Antibody design against an acyl carrier protein

The site on this acyl carrier protein from Streptosporangiaceae posed a mixed chemical problem: exposed hydrophobic side chains and a tyrosine lay among aspartates and glutamates. Covering such a surface risks stripping water from the carboxylates without giving them new partners.

Target sequence: MPETDQKSFEILARTVHEVAGVPTAAIRRESLLVEDLGLDSLALVEVMYVLEERLNIAVPEESLADVKTVMDLLDLF

Starting antibody Fv: VH: EVQLVESGGGLVQPGRSLRLSCAASGFTFDKNFMHWVRQAPGKGLEWVSGIFDKRVVIGYADSVKGRFTISRDNAKNSLYLQMNSLRAEDTALYYCAKEEFRPTTFGFAMDVWGQGTMVTVSS VL: DIQMTQSPSSVSASVGDRVTITCRATQGINNRLAWYQQKPGKAPKLLIYAASSLQSGVPSRFSGSGSGTDFTLTISSLQPEDFATYYCQQRYSSRYTFGGGTKVEIK

Computed backbone of the complex, before any changes:
């Protein structure tokens, strides 16, 4: 649903900003988490941990291997 | 009561392997980052490796990368460090440490430490 | 790796003195800095997290300040039990690093 996806995106963007200091205006659905946003493995794990709390969804660890973009991350939720 | 107890240290020759264990109790093990930190005799603290509660490795110090492997068994509340190709410079007291998850403050820190297990690598 | 430079490496002080220890990072680490106390033969003990937040059970004479690259631990009135070695530690990047330590000794 576009509205639910937009709310999840806003939560994700805020979380990335809080963890890594990336301005929310610089975050796009197509952004590469590592190459564009500069997230290392620690930052990605922190973002995931905070998102699981905020969205109340547990993500299986095996699902993380194919996550490259903001959209890929959103799709886990 | 939160408690971490390391074991598996000892005297070994260079090039040999050793496996350290850390038994955890008194907290929700699967909600915490776990770390190995070492301290050579008379020296400062050196972070070795850390692992996320989903068994995703946070990283390794350059000095051990490719030789050491961190792992955890959440069913057994245990953290492990497999140390291969040991060198004299790996001689140290090895601490297990718990890094508390504090998402509202982003104030993660190693709030509980074990007493350490000594590893001596000598001919 | 982000290197953490602590100064001084040691300080001689008397009970009641104000002690200041500094820690400098080679790049900005936001507030991702912790301070630990270690007494001889003991494991480190967390004092300060997130640069300035006091860990539960730690006396209020300990305080932390700073952000970015320059950080300070202050002991406002040194007590006999505060003679120990103090370490800063960054957790901004995947490879955590500690400062070299500052030994606080009796003058």
């Amino acid at each position: 649903m576009p509205e639910t996806d937009q709310k999840s995106f806003e939560i994700l963007a805020r979380t990335v900003h809080e963890v890594a200091g990336v301005p929310t205006a610089a975050i796009r659905r197509e952004s590469l988490l590592v190459e564009d946003l500069g997230l290392d493995s620690l930052a990605l794990v922190e973002v995931m941990y905070v998102l699981e709390e905020r969205l109340n969804i547990a993500v299986p660890e095996e699902s993380l291997a194919d996550v490259k973009t903001v959209m890929d991350l959103l799709d886990l939720f | 009561e939160v408690q971490l107890v390391e074991s598996g240290g000892g005297l070994v020759q260079p090039g040999r392997s050793l496996r350290l264990s850390c038994a955890a109790s008194g907290f929700t093990f699967d909600k915490n980052f776990m770390h190995w930190v070492r301290q050579a005799p008379g020296k400062g603290l050196e972070w070795v490796s850390g692992i996320f509660d989903k068994r995703v490795v946070i990283g390794y110090a350059d000095s051990v990368k490719g030789r050491f492997t961190i792992s955890r068994d959440n069913a057994k509340n245990s953290l492990y460090l497999q140390m291969n190709s040991l060198r004299a410079e790996d001689t140290a007291l090895y601490y297990c440490a718990k890094e508390e998850f504090r998402p509202t403050t982003f104030g993660f820190a190693m709030d509980v430490w074990g007493q350490g297990t000594m590893v001596t690598v000598s001919s | 790796d982000i290197q953490m430079t602590q100064s001084p490496s040691s300080v001689s002080a008397s009970v009641g003195d104000r002690v200041t220890i500094t820690c400098r990072a080679t790049q900005g680490i936001n507030n991702r800095l912790a301070w630990y106390q270690q007494k001889p033969g003991k494991a480190p003990k967390l004092l300060i997290y997130a640069a300035s937040s006091l860990q539960s059970g730690v006396p209020s004479r300990f305080s932390g300040s700073g952000s970015g690259t320059d950080f300070t631990l202050t002991i406002s009135s040194l007590q006999p039990e505060d003679f120990a070695t103090y370490y800063c530690q960054q957790r901004y990047s995947s490879r955590y690093t500690f400062g070299g330590g500052t030994k606080v000794e009796i003058k």

All structures and binding outcomes here came from computational prediction, not measurement. Numbering is sequential along each chain. Antibody residues are marked heavy or light, and unmarked residues belong to the target.

Initially, heavy-chain phenylalanines covered the target around Val45, Tyr49 and Val50. Heavy Lys54, heavy Arg55 and light Arg91 formed salt bridges with Glu52, Glu61 and Glu46, respectively. Each candidate was built from and compared with the best design so far, called the template.

1. Heavy Phe33Tyr + light Tyr92Glu + light Ser93Asp + light Tyr96Pro was predicted to impair binding severely. In the template, heavy Phe33 rested against Val45 and light Tyr96 against Leu42. The candidate could not be placed reliably. New acids near Asp40 may have been repelled, or proline may have distorted CDR-L3.

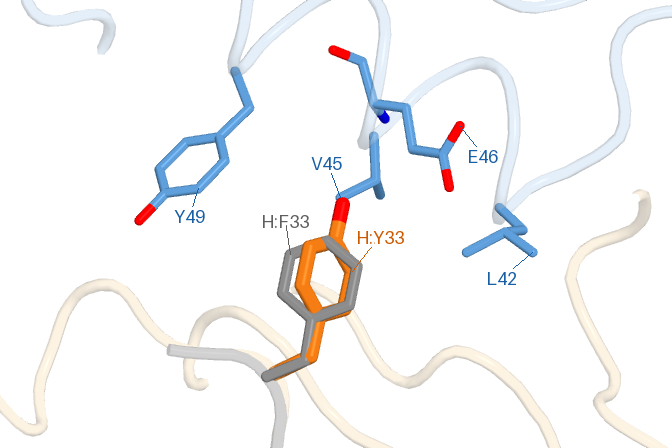
Heavy Phe33Tyr, with the old side chain gray, the new one orange, and target Leu42, Val45, Glu46 and Tyr49 blue. Each close-up shows one of several predicted models, with close polar atoms joined by dashes; the text follows the consensus of the predictions, so the two can differ.

2. Heavy Lys31Val + heavy Lys54Tyr was predicted to impair binding. Heavy position 31 only grazed Tyr49 with either side chain. Heavy Lys54 had paired with Glu52 and lain against Glu61, whereas tyrosine found no lasting partner. Removing positive charge beside an acidic surface was a plausible cost.

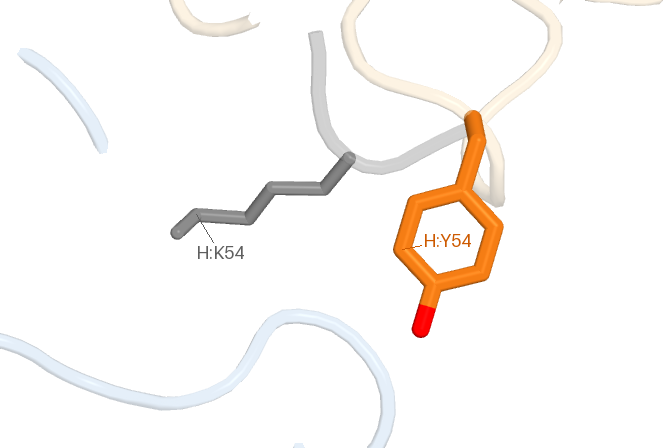
Heavy Lys54Tyr, with no target residue near enough to draw.

3. For heavy Phe101Trp + light Ser94Leu, the prediction was greatly impaired binding. Heavy Phe101 had contacted Tyr49, and light Ser94 had hydrogen-bonded to Asp40. No dependable complex emerged, leaving both the larger ring and the missing hydroxyl as possible causes.

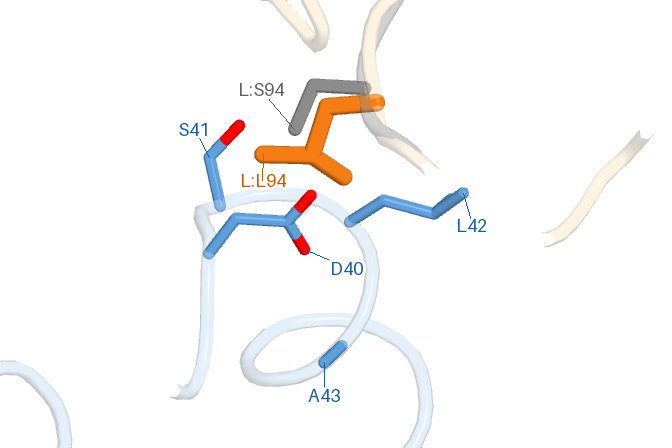
Light Ser94Leu beside target Asp40, Ser41 and Leu42.

4. Heavy Phe33Leu + heavy Phe106Tyr was predicted to improve binding and became the template. In CDR-H1, leucine kept the Val45 contact and added Tyr49. In CDR-H3, tyrosine stayed on Val50 but exchanged Glu18 and Val19 for Arg54, while heavy Pro103 reached Glu53. Better packing may have outweighed the loss of light-chain hydrogen bonds to Glu18 and Asp40, though neither change was tested alone.

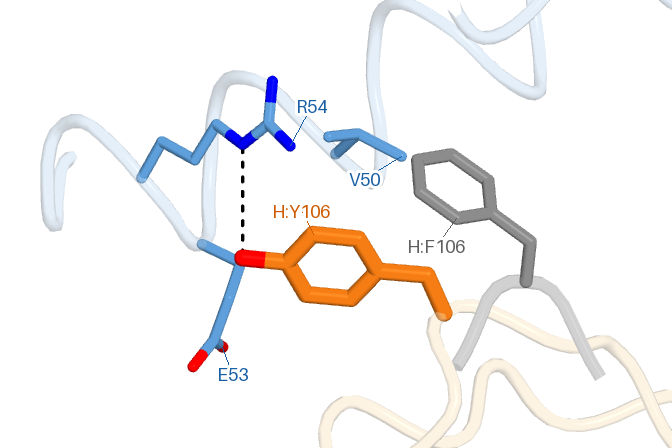
Heavy Phe106Tyr with target Val50, Glu53 and Arg54.

5. Heavy Asn32Met + heavy Asp53Leu + heavy Phe101Met + heavy Phe108Leu was predicted to impair binding sharply. The first two positions had only skimmed Tyr49, but the CDR-H3 rings together covered Glu46, Tyr49, Val50 and Glu53. Replacing both may have removed a broad contact surface, although the candidate's placement was too uncertain to tell.

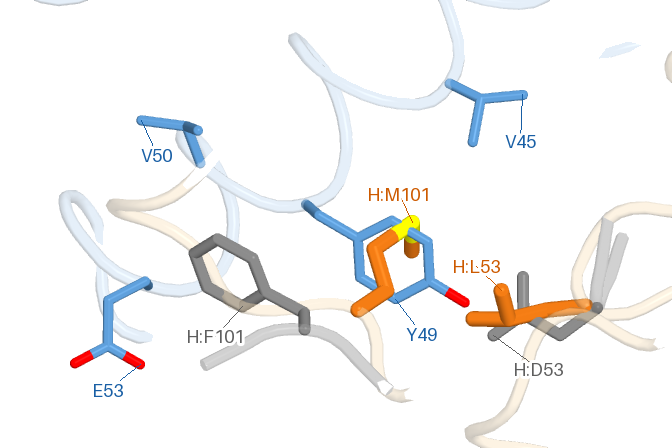
Heavy Phe101Met and heavy Asp53Leu near target Val45, Tyr49, Val50 and Glu53.

6. With heavy Leu33Asn + light Ser93Leu, predicted binding was badly impaired. Heavy Leu33 had lain against Val45 and Tyr49, while light Ser93 scarcely reached Leu42. The new contacts could not be established, but burying a polar amide against that hydrophobic patch was probably unfavorable.

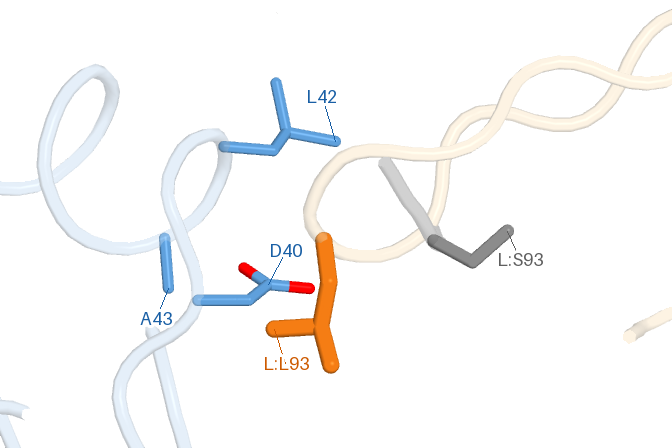
Light Ser93Leu near target Asp40, Leu42 and Ala43.

7. Heavy Phe52His + heavy Asp53Val was predicted to impair binding greatly. In CDR-H2, heavy Phe52 had covered Val45 and Tyr49, while its neighbor made only a glancing contact. No trustworthy arrangement was found. The smaller, more polar histidine may have suited the patch poorly, or valine may have disturbed the loop.

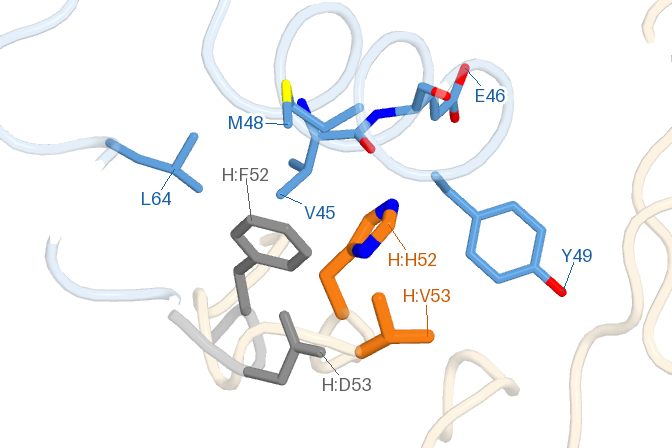
Heavy Phe52His and heavy Asp53Val with target Val45, Met48, Tyr49 and Leu64.

8. Heavy Phe52Val + light Arg32Leu was predicted to impair binding severely. The changes removed the ring over Val45 and Tyr49, along with an arginine that paired with Glu46 and hydrogen-bonded to the Val19 backbone. The resulting geometry was uncertain, and either loss could have mattered.

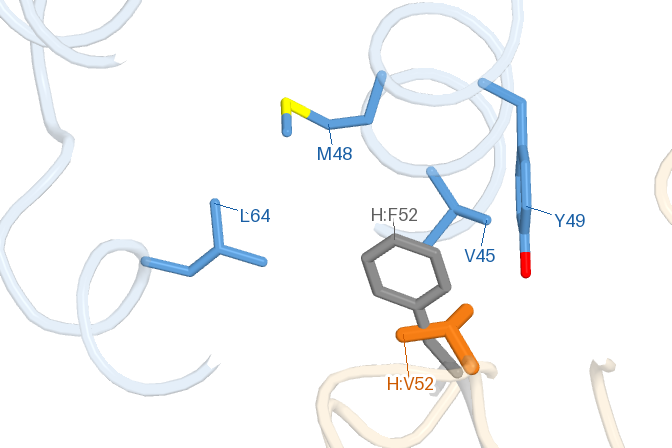
Heavy Phe52Val near target Val45, Met48, Tyr49 and Leu64.

9. Heavy Val56Met + heavy Phe101Leu was predicted to improve binding, and both changes were carried forward. Valine had hardly reached Leu64, whereas the longer methionine lay against both Leu64 and Val45. Heavy Leu101 gave up Val50 and Glu53 but stayed on Tyr49, adding a hydrogen bond through its own backbone. Heavy Tyr106 gained a hydrogen bond to Glu18, while heavy Leu33 lost its packing. Methionine's reach may have helped, but its contribution was not isolated.

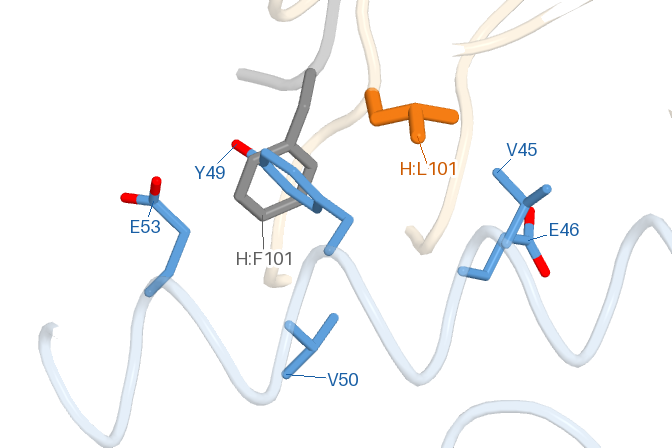
Heavy Phe101Leu beside target Tyr49, Val50 and Glu53.

10. Heavy Asp30Ser + heavy Leu101Phe was predicted to impair binding. Heavy position 30 had no stable partner before or after. The restored ring touched Tyr49 and Val50, but the backbone hydrogen bond disappeared. Elsewhere, heavy Lys54 lost Glu52 and heavy Met56 lost Val45, which may have outweighed new contacts from heavy Phe52 and heavy Asp53.

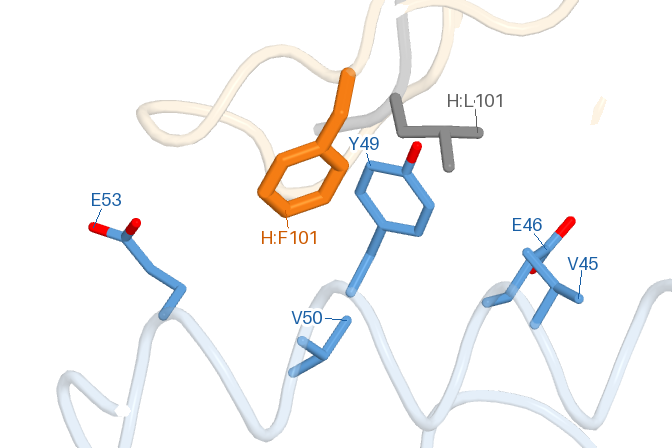
Heavy Leu101Phe with target Tyr49, Val50 and Glu53.

11. For heavy Arg55Asn + light Ser94Met, binding was predicted to be strongly impaired. Asparagine offered nothing in place of the salt bridge to Glu61. Methionine merely leaned on Asp40, where light Ser94 had hydrogen-bonded to that residue and to the backbone of Ser41 and Leu42. Both polar losses probably contributed.

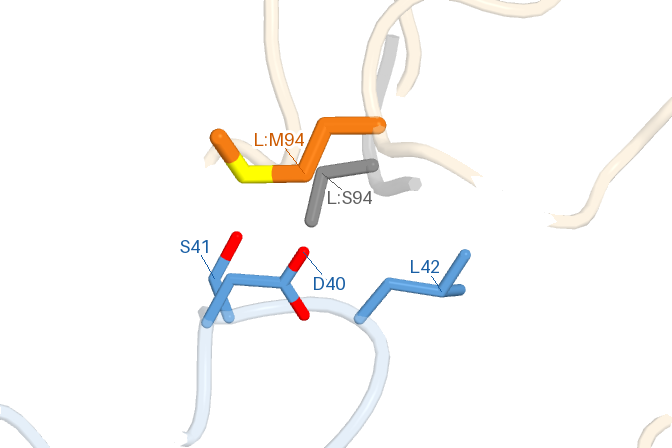
Light Ser94Met beside target Asp40, Ser41 and Leu42.

12. Heavy Arg55Asn + heavy Ile58Thr was predicted to impair binding greatly. The candidate lacked the arginine that had paired with Glu61, and put a smaller, polar residue where isoleucine had covered Ser41, Leu42 and Val45. Without a reliable complex, weaker charge pairing and packing remained only likely explanations.

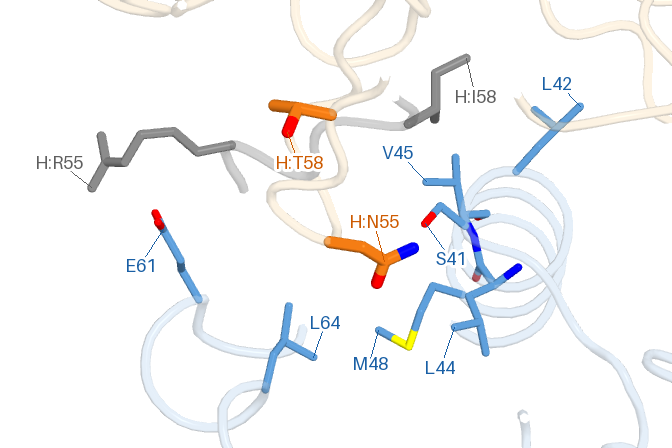
Heavy Arg55Asn and heavy Ile58Thr near target Ser41, Leu42, Val45 and Glu61.

13. Heavy Lys54Met + light Ser94Asp was predicted to impair binding severely. Methionine kept none of lysine's contacts, including the Glu52 salt bridge. Light Asp94 retained a backbone hydrogen bond to Asp40 but set a carboxylate beside it. Heavy Asp53 also approached Glu61, which lost its pairing with heavy Arg55, suggesting repulsion in both regions.

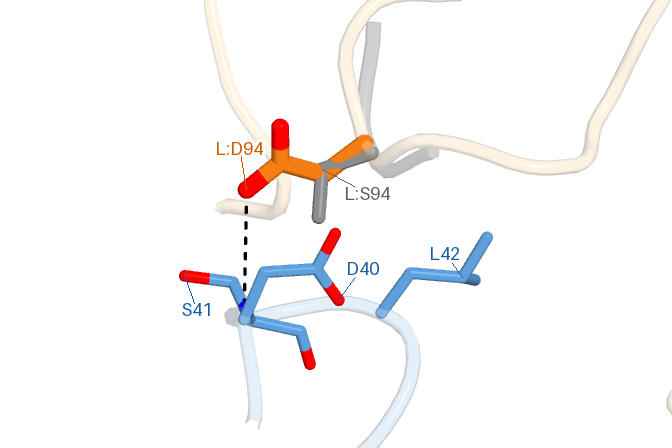
Light Ser94Asp with target Asp40, Ser41 and Leu42.

14. Heavy Asp30Ser + heavy Leu101Phe + light Asn30Leu + light Tyr92His was predicted to improve binding greatly and became the template. The antibody shifted on the target. Heavy Ser30 now hydrogen-bonded to Glu61, heavy Phe101 spanned Tyr49, Val50 and Glu53, and heavy Phe52 reached Leu64, although heavy Lys54 lost Glu52. The same heavy changes had been unfavorable in candidate 10, so the light pair made the difference in this background. Its contacts did not explain why: light Leu30 had no stable partner, and light His92 only brushed Leu42.

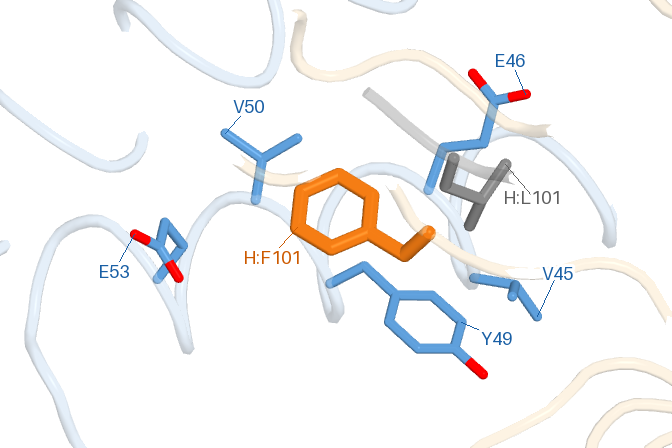
Heavy Leu101Phe among target Val45, Tyr49, Val50 and Glu53.

15. Heavy Phe52Val + light Arg91Ala was predicted to impair binding sharply. The ring had covered Val45, Tyr49 and Leu64, and the arginine had paired with Glu46. The shorter replacements presumably could fill neither role, though their placement remained unresolved.

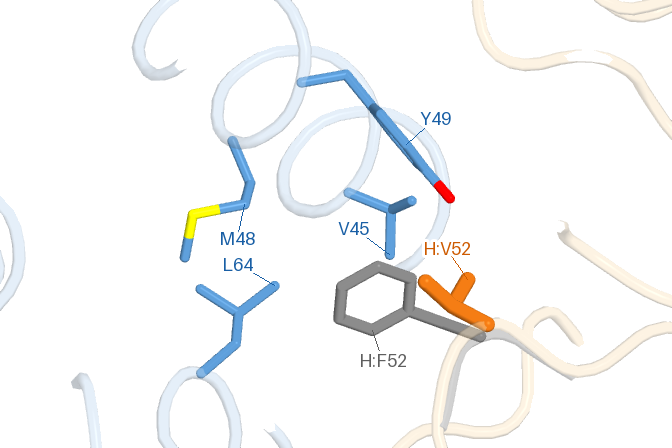
Heavy Phe52Val beside target Val45, Met48, Tyr49 and Leu64.

Candidate 14 was the best design overall, with predicted binding greatly improved over the start. It carried heavy Asp30Ser + heavy Phe33Leu + heavy Val56Met + heavy Phe106Tyr + light Asn30Leu + light Tyr92His.

Final sequence: VH: EVQLVESGGGLVQPGRSLRLSCAASGFTFSKNLMHWVRQAPGKGLEWVSGIFDKRMVIGYADSVKGRFTISRDNAKNSLYLQMNSLRAEDTALYYCAKEEFRPTTYGFAMDVWGQGTMVTVSS VL: DIQMTQSPSSVSASVGDRVTITCRATQGILNRLAWYQQKPGKAPKLLIYAASSLQSGVPSRFSGSGSGTDFTLTISSLQPEDFATYYCQQRHSSRYTFGGGTKVEIK

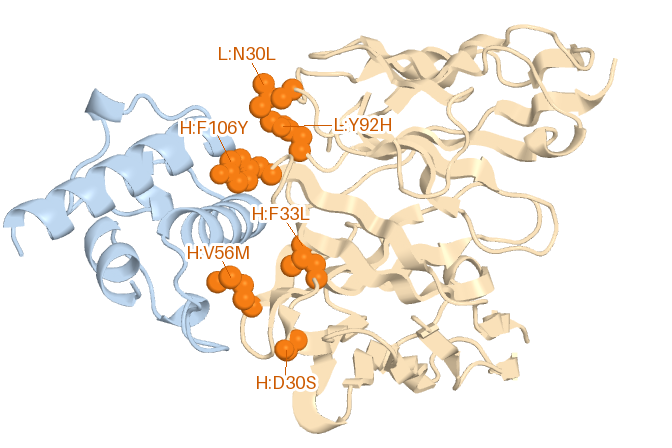
The final complex, with the target pale blue, the antibody pale orange, and side chains differing from the start as orange spheres.

The predictions favored a hydrophobic center over Leu42, Val45, Tyr49 and Leu64. Heavy Phe52, heavy Phe101 and heavy Phe108 supplied rings, as did light Tyr96, with aliphatic support from heavy Leu33, heavy Met56 and heavy Ile58. Heavy position 101 accepted leucine or phenylalanine depending on context, and heavy Tyr106 suited the polar edge at Glu53 and Arg54.

Around that center, they favored cations and hydrogen-bond donors: light Arg32 and light Arg91 at Glu46, heavy Arg55 at Glu61 or finally Asp66, and small hydroxyls from light Ser94 at Asp40 and heavy Ser30 at Glu61. They argued against adding acids near Asp40, replacing light Ser94, removing interface cations such as heavy Lys54, shrinking heavy Phe52, or making the center polar. Because every candidate combined changes, these preferences were better supported as a pattern than at any single position.